# Tuning a minibinder against an AbiEi-domain regulator

The target was a transcriptional regulator from Klugiella sp. YN-L-19, carrying the AbiEi antitoxin domain of a type IV toxin-antitoxin system.

Target sequence: MPLAELSAMSLDGELYPLAEAYASIAEPDTPALRALALHGILGNERIIADRWSAAWVWGALPRPPRVHTFCTRSEARVQHELRLDVAIREVVIDDGEIVPFGRARATSPLRTVLDLARSQEAYSESHYRGVLARLMHEAGLGLEACLAALDSRPLPFTRLARERLRRAQPAVTR

Starting binder: MSKYKKILLEAKFVIKRGEIPSEAEVKDALKDFDESKVKLRGENDDFVAFSYGDYIFVVPKKVIEQ

The two are predicted to dock like this:
């Protein structure tokens, strides 16, 4: 396939099928649209997008993660094929921490903040700060609300989470 | 052209598992279109998600209801 053909389509973008398929570049990209796309991967109502995938749903990431992250309730049994591009974990989660988009579900912005702030995945602290700051900004979540929610129940890694949340809150003076 | 192919080409959003595919990749995936591979995966008030192979197409309902 000639590289020049791909380049011409890329350069002319205004009337390409890409521009037509993504007339969406000029149209809003909503949490509902993103949650539905993720739901399409497994097609199961018991699967809830969480962590990095939920961060993408809520606008804190520019692209979906290469590994799509989901959770399920501990008492809900979900059969799925083992896949390198999907990670599912069983969690304790309340209905108030789940946002439905039709049949699709994602963790609420607040739950997503708490899950990521406590994460032990090997990302730089700069990366955690950036994603948390953006997520808190997009969802209108202040530091005090996040800390209160973090302390409302016994969770592991809360010291780490508090440090991350404090770093993510922009220092606005004057 | 197949009715379903036209519907998928009206998608507002397309993902391949793990990434957002290029236009060229999507065109290639639909090249020898097999309508029997289209599966309904879910919906909300405004959109429907279809799978086609490893791809998820999110399409406005108004495109498919008429």
């Amino acid at each position: 396939m000639p590289l020049a053909e791909l380049s011409a389509m890329s350069l002319d973008g205004e009337l390409y099928p890409l521009a037509e398929a993504y007339a969406s570049i000029a149209e809003p990209d909503t949490p509902a649209l993103r949650a539905l796309a993720l739901h399409g991967i497994l097609g199961n109502e018991r699967i809830i997008a969480d962590r990095w995938s939920a961060a993408w749903v809520w606008g804190a990431l520019p692209r979906p993660p290469r590994v799509h992250t989901f959770c399920t309730r501990s008492e809900a049994r979900v059969q799925h094929e083992l896949r390198l591009d999907v990670a599912i974990r069983e969690v304790v989660i309340d209905d108030g921490e789940i946002v439905p988009f039709g049949r699709a579900r994602a963790t609420s912005p607040l739950r997503t903040v708490l899950d990521l702030a406590r994460s032990q995945e090997a990302y730089s602290e700069s990366h955690y700060r950036g994603v948390l700051a953006r997520l808190m900004h997009e969802a209108g979540l202040g530091l005090e609300a996040c800390l209160a929610a973090l302390d409302s129940r016994p969770l592991p890694f809360t010291r780490l989470a508090r440090e991350r949340l404090r770093r993510a809150q922009p220092a606005v003076t004057r | 052209m197949s009715k379903y192919k036209k519907i998928l080409l009206e998608a507002k959003f397309v993902i391949k598992r793990g990434e957002i595919p290029s236009e060229a990749e999507v065109k290639d995936a639909l090249k020898d279109f097999d309508e029997s591979k289209v599966k309904l995966r879910g919906e909300n008030d405004d959109f429907v998600a279809f799978s086609y192979g490893d791809y998820i197409f999110v399409v406005p309902k108004k495109v498919i209801e008429q």

All structures and binding effects here were model predictions, and experiments might show something different.

## Design 1: F13L+V58D

The predicted binding call for F13L+V58D was a large loss against the starting binder, which remained the current lead. Binder F13, on the first strand, and V58, on the fourth, had both rested against target L33 and A37, with F13 also reaching target W56. The variant could not be placed reliably. Shrinking the aromatic side chain and bringing a charge to this nonpolar patch could each have hurt.

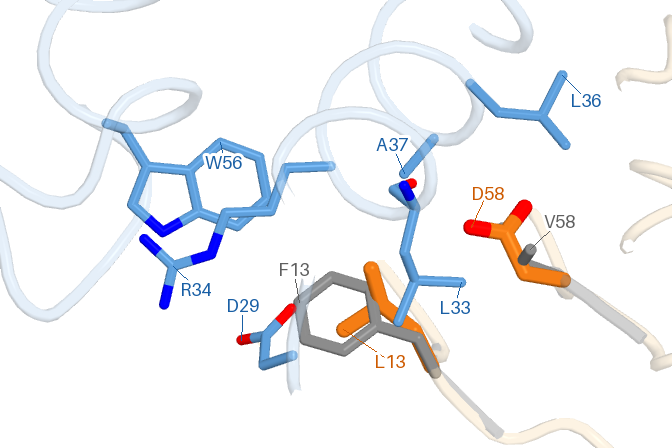
F13L+V58D on the earlier pose, with old side chains gray, new ones orange, and target residues including L33, A37 and W56 blue. Here and below, any dashes link polar atoms that lie close in one sampled model; only those that persist from model to model count as bonds in the text.

## Design 2: R17L+G42R

The R17L+G42R variant, modelled with the target, was seemingly a far weaker binder than the current lead, and its position was uncertain. Leucine could not keep the salt bridge from binder loop residue R17 to target D85. Binder G42, on the second strand, had only grazed target L36 and H39, where arginine may have lacked room.

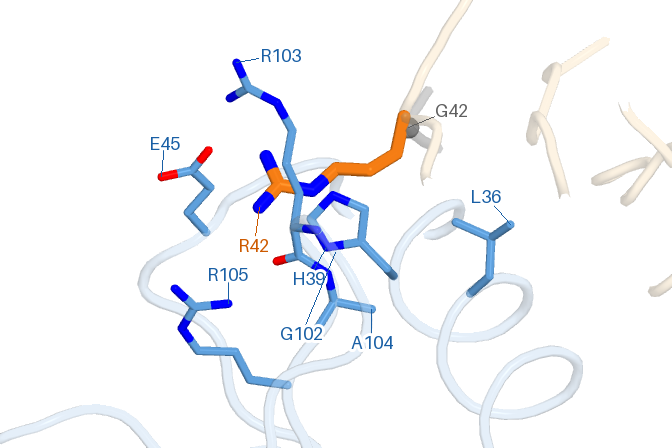
G42R on the earlier pose, near target L36 and H39.

## Design 3: E23D+A49S

The binder bearing E23D+A49S was predicted to stick far worse than the current lead and found no clear seat. Binder E23, in the second helix, had made no lasting contact, whereas third-strand A49 had sat against target L36. A hydroxyl beside that leucine was a plausible cost, though the pair could not be separated.

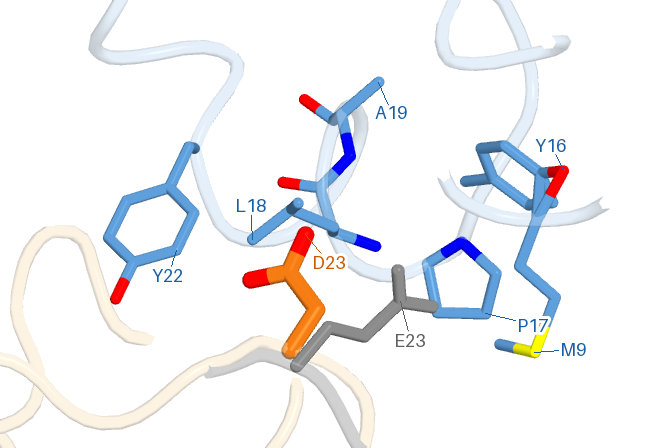
E23D on the earlier pose, near target Y16 and Y22.

## Design 4: I15V+F47M

With I15V+F47M introduced, computed binding weakened, and no dependable complex emerged. Binder I15, on the first strand, had touched target A37 and I41, while third-strand F47 had covered target L33. Both replacements stayed hydrophobic, suggesting that reach or shape mattered too.

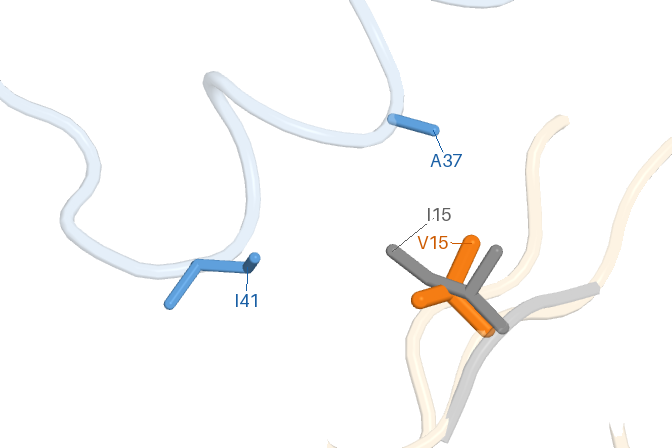
I15V on the earlier pose, beside target A37 and I41.

## Design 5: N44L

The N44L replacement boosted predicted affinity, and this design became the current lead. On the binder's second strand, N44 had merely brushed target A32, L36, F101 and G102. Leucine settled against target A32, L36 and F101, and the binder shifted its pose. A nonpolar side chain probably suited this oily patch better than an amide needing hydrogen-bond partners.

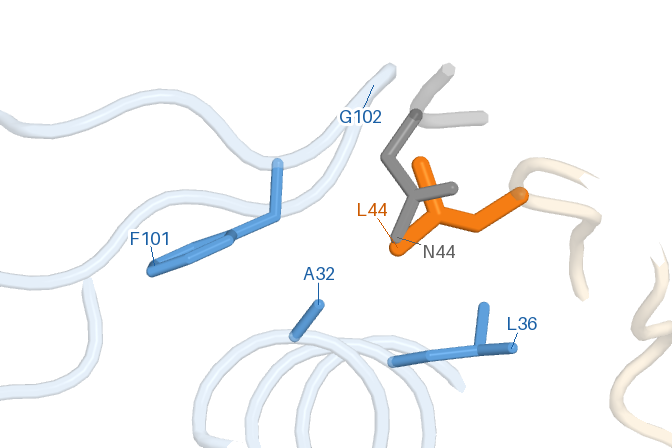
N44L among target A32, L36, F101 and G102.

## Design 6: K3R+I15V

The computed call for K3R+I15V was a loss of binding, with no trustworthy placement. Binder K3, in the first helix, had no stable target partner, while I15 in the current lead lay against target A37 and W56. Valine, a carbon shorter, again came under suspicion, although it had not been tested alone.

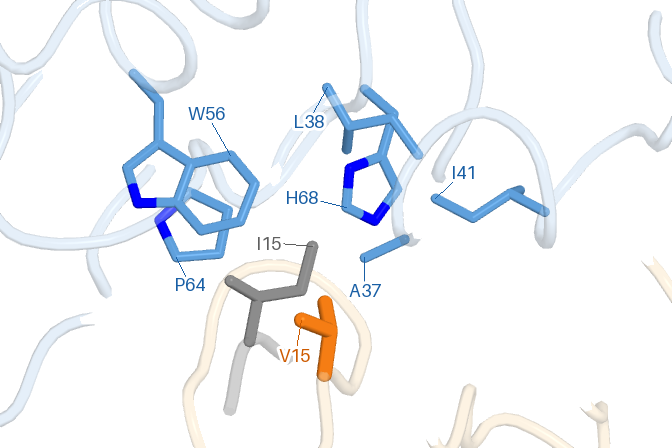
I15V near target A37, I41 and W56.

## Design 7: F13M+P60E

Modelled in complex, F13M+P60E appeared to be a stronger binder, and both replacements were carried forward. Binder F13 had contacted target P28, L33 and A37; in a shifted pose, M13 met target P28, L33 and W56. Flexible methionine may have fitted this surface more easily. Binder position 60, on the fourth strand, made no persistent contact before or after, but an indirect benefit from replacing its proline remained possible.

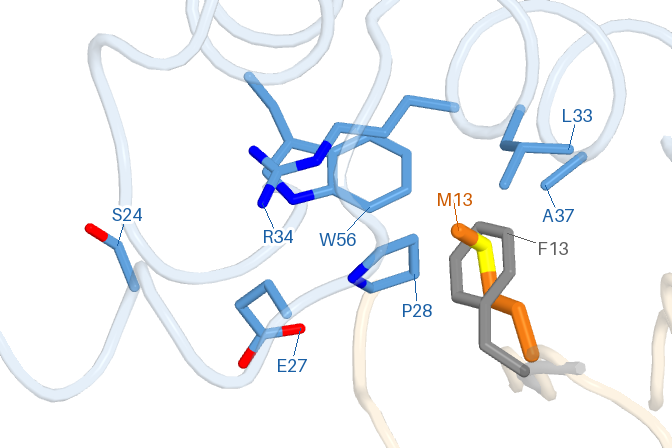
F13M with target P28, L33, A37 and W56.

## Design 8: R41F

The binder bearing R41F was expected to hold the target far less well than the current lead, and its pose was unresolved. Second-strand R41 had leaned on target G40 and hydrogen-bonded to the backbone of target G40 and I41. A phenyl ring could not donate those bonds, which likely explained the loss.

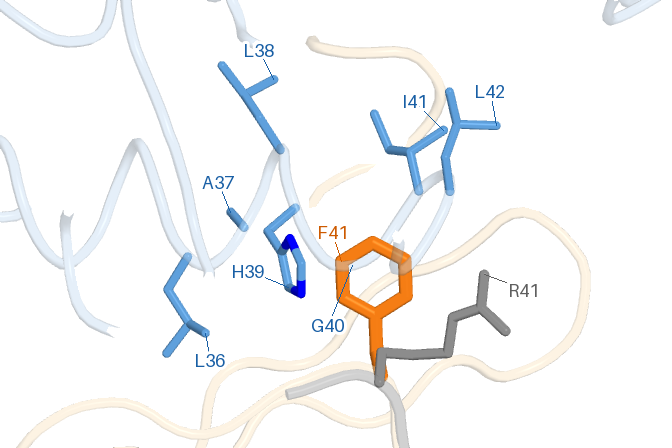
R41F on the earlier pose, beside target G40 and I41.

## Design 9: I15S

When I15S was introduced, predicted binding weakened sharply, leaving no convincing arrangement. Binder I15 had nestled against target A37. Serine's result, together with both valine-containing designs, suggested that this position needed isoleucine's full nonpolar bulk.

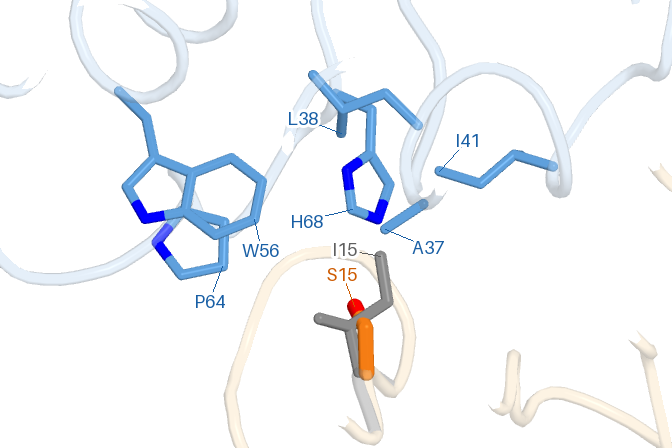
I15S on the earlier pose, near target A37 and W56.

## Design 10: K12Y+R17A

The K12Y+R17A pair raised modelled affinity and entered the current lead. Binder K12, on the first strand, had lacked a steady partner in the preceding lead; tyrosine hydrogen-bonded to the backbone of target P28 and lay against target L33. Binder R17 had pressed against target D85, whereas alanine only skimmed target P65, R66, H68 and D85.

As the pose moved, binder M13 exchanged target W56 for D29, and binder I15 regained target W56. Tyrosine's combination of ring and hydroxyl offered an attractive explanation, but neither replacement was isolated.

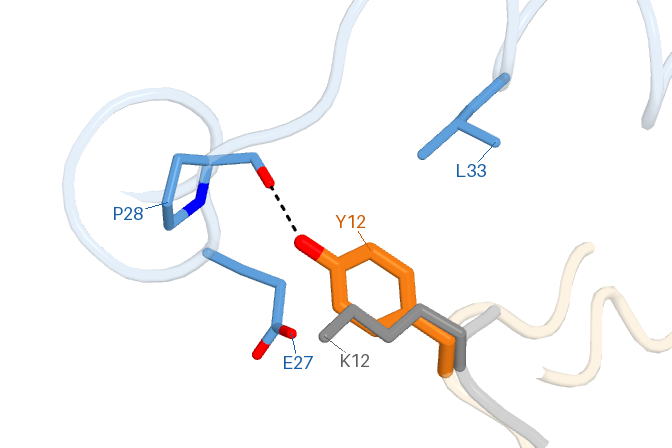
K12Y beside target E27, P28 and L33.

## Design 11: G42A

The predicted call for G42A was a large loss of binding, without a well-defined complex. Binder G42 had made only glancing contact with target L36 and H39. Since even a methyl group was costly, tight space or a backbone shape requiring glycine seemed likely; either would also fit the earlier arginine variant.

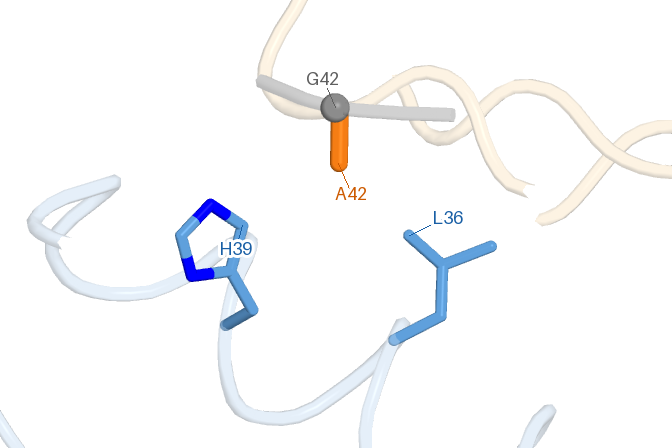
G42A on the earlier pose, beside target L36 and H39.

## Design 12: E23R

The E23R variant seemed a stronger binder in the modelled complex and became the current lead. Neither side chain at binder position 23 held a steady target contact. Elsewhere, binder A17 gained packing against target R66 and a hydrogen bond from its backbone to target H68, while binder G18 bonded backbone to backbone with target P64. The charge reversal apparently acted indirectly; the contacts did not show how.

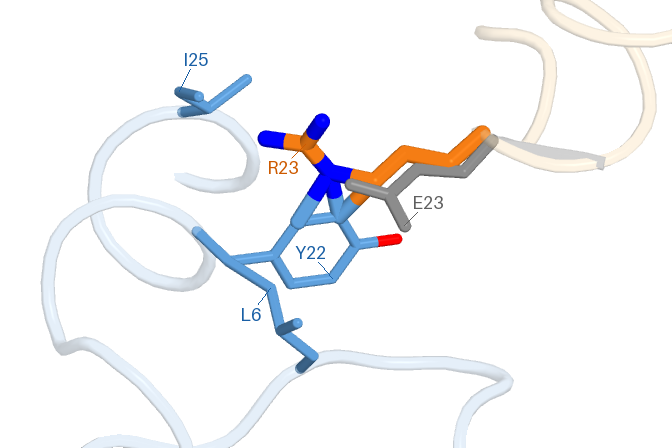
E23R, with the old binder laid onto the new pose, near target L6, Y22 and I25.

## Design 13: A17E+E19M

The binder bearing A17E+E19M was predicted to stick much worse than the current lead and could not be positioned with confidence. Binder A17 had fitted against target R66, H68 and D85, while its loop neighbour E19 had lightly touched target R63 and P64. Glutamate at 17 may have crowded the site or repelled target D85, and methionine at 19 removed a negative charge near target R63.

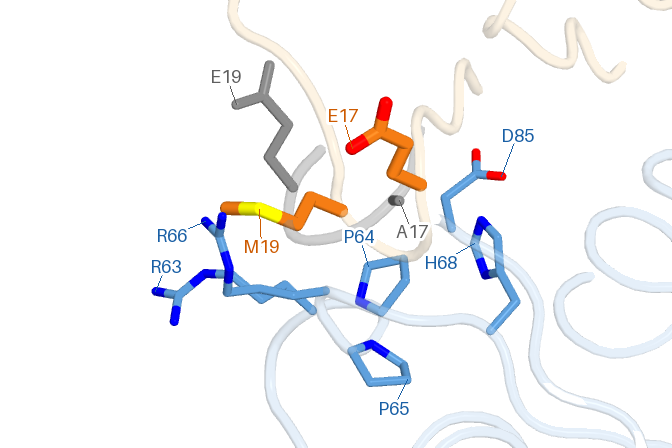
A17E+E19M on the earlier pose, near target R63, R66, H68 and D85.

## Design 14: E43R

Once E43R was introduced, computed binding fell steeply, and the pose became uncertain. Second-strand E43 had scarcely reached target L36, so its contacts did not explain the loss. Reversing the charge may have disturbed the binder's own sheet or longer-range electrostatics.

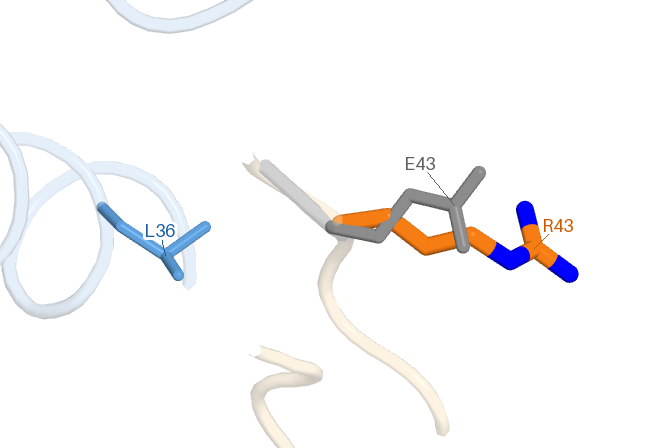
E43R on the earlier pose, beside target L36.

## Design 15: R23M+E43M

The R23M+E43M pair severely compromised predicted affinity and gave no reliable complex. Binder R23 had no lasting target contact, and E43 only a marginal one with target L36. Both charges vanished here, and the earlier single replacements suggested that either could have mattered indirectly.

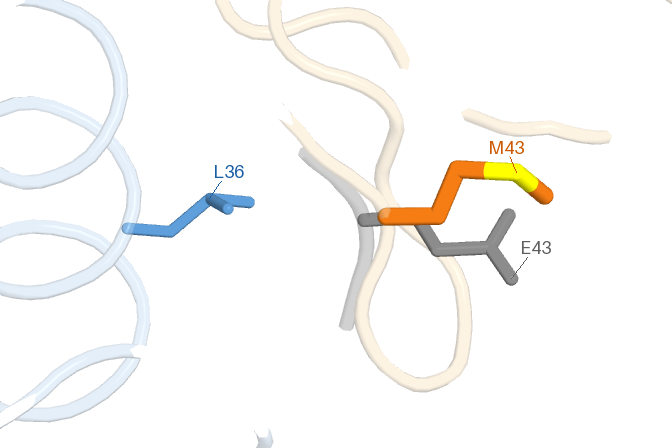
E43M on the earlier pose, next to target L36.

## Design 16: I20W+S51Y

The modelled call for I20W+S51Y was a large loss of binding, with no settled placement. Binder loop residue I20 had grazed target P62, R63 and P64, and third-strand S51 had brushed target G40. Those light contacts may not have left space for large aromatic rings.

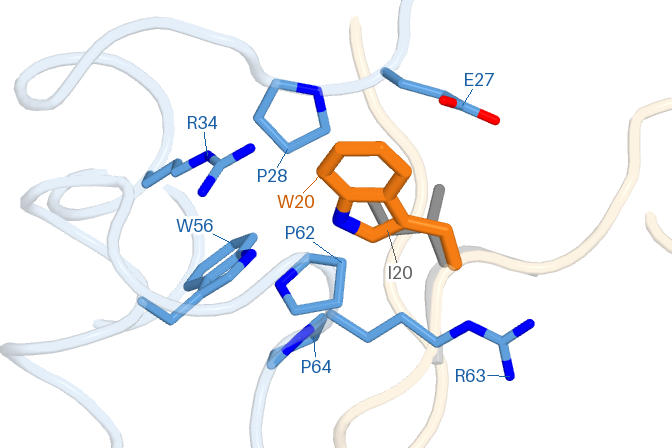
I20W near target W56, P62, R63 and P64.

## Design 17: A11G+A49I

The A11G+A49I variant, modelled with the target, looked a far weaker binder and lacked a clear pose. Binder loop residue A11 had no regular target contact, while A49 had lain against target L36. Glycine may have loosened the loop, or isoleucine overfilled the contact. Alongside the serine variant, this hinted that position 49 preferred a small nonpolar residue.

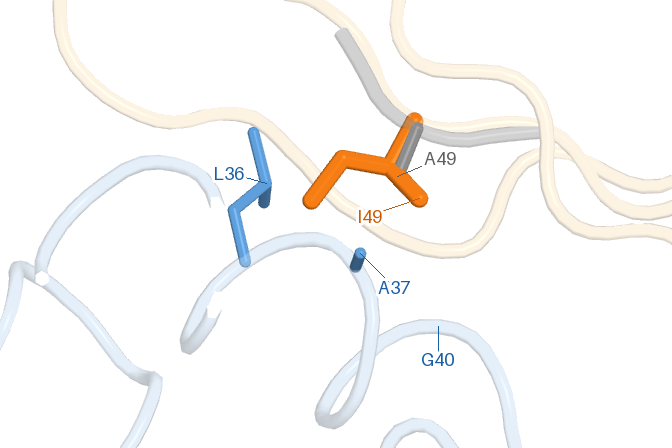
A49I on the earlier pose, near target L36, A37 and G40.

## What the target wanted

Design 12 was the overall best, carrying K12Y+F13M+R17A+E23R+N44L+P60E. It was predicted to bind far better than the start, with a confidently modelled interface.

Final binder: MSKYKKILLEAYMVIKAGEIPSRAEVKDALKDFDESKVKLRGELDDFVAFSYGDYIFVVEKKVIEQ

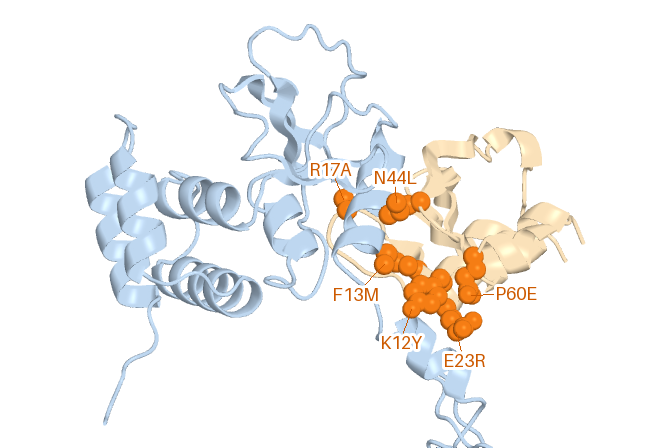
The final complex, with the target pale blue, the binder pale orange, and side chains differing from the start as orange spheres.

The predictions favored a binder sheet laying nonpolar side chains across the target's helical surface. Binder L44 met target A32, L36 and F101; binder Y12, M13 and F47 gathered around target L33; and binder I15, I56 and V58 covered target A37. Single replacements most clearly supported leucine at 44 and isoleucine at 15, while the case for alanine at 49 rested on paired changes.

Around that core, the predictions favored hydrogen bonds involving backbone: binder R41 to target G40, binder Y12 to target P28, and the small binder loop residues A17 and G18 to target H68, P64 and P65. They also favored glycine at binder position 42, glutamate at 43 and arginine at 23, despite little or no direct contact.

The predictions argued against serine at binder position 15, phenylalanine at 41, added bulk at 42 and charge reversal at 43. Less certainly, because the replacements came in pairs, they disfavored acidic residues at 17 or 58 and large rings at 20 or 51.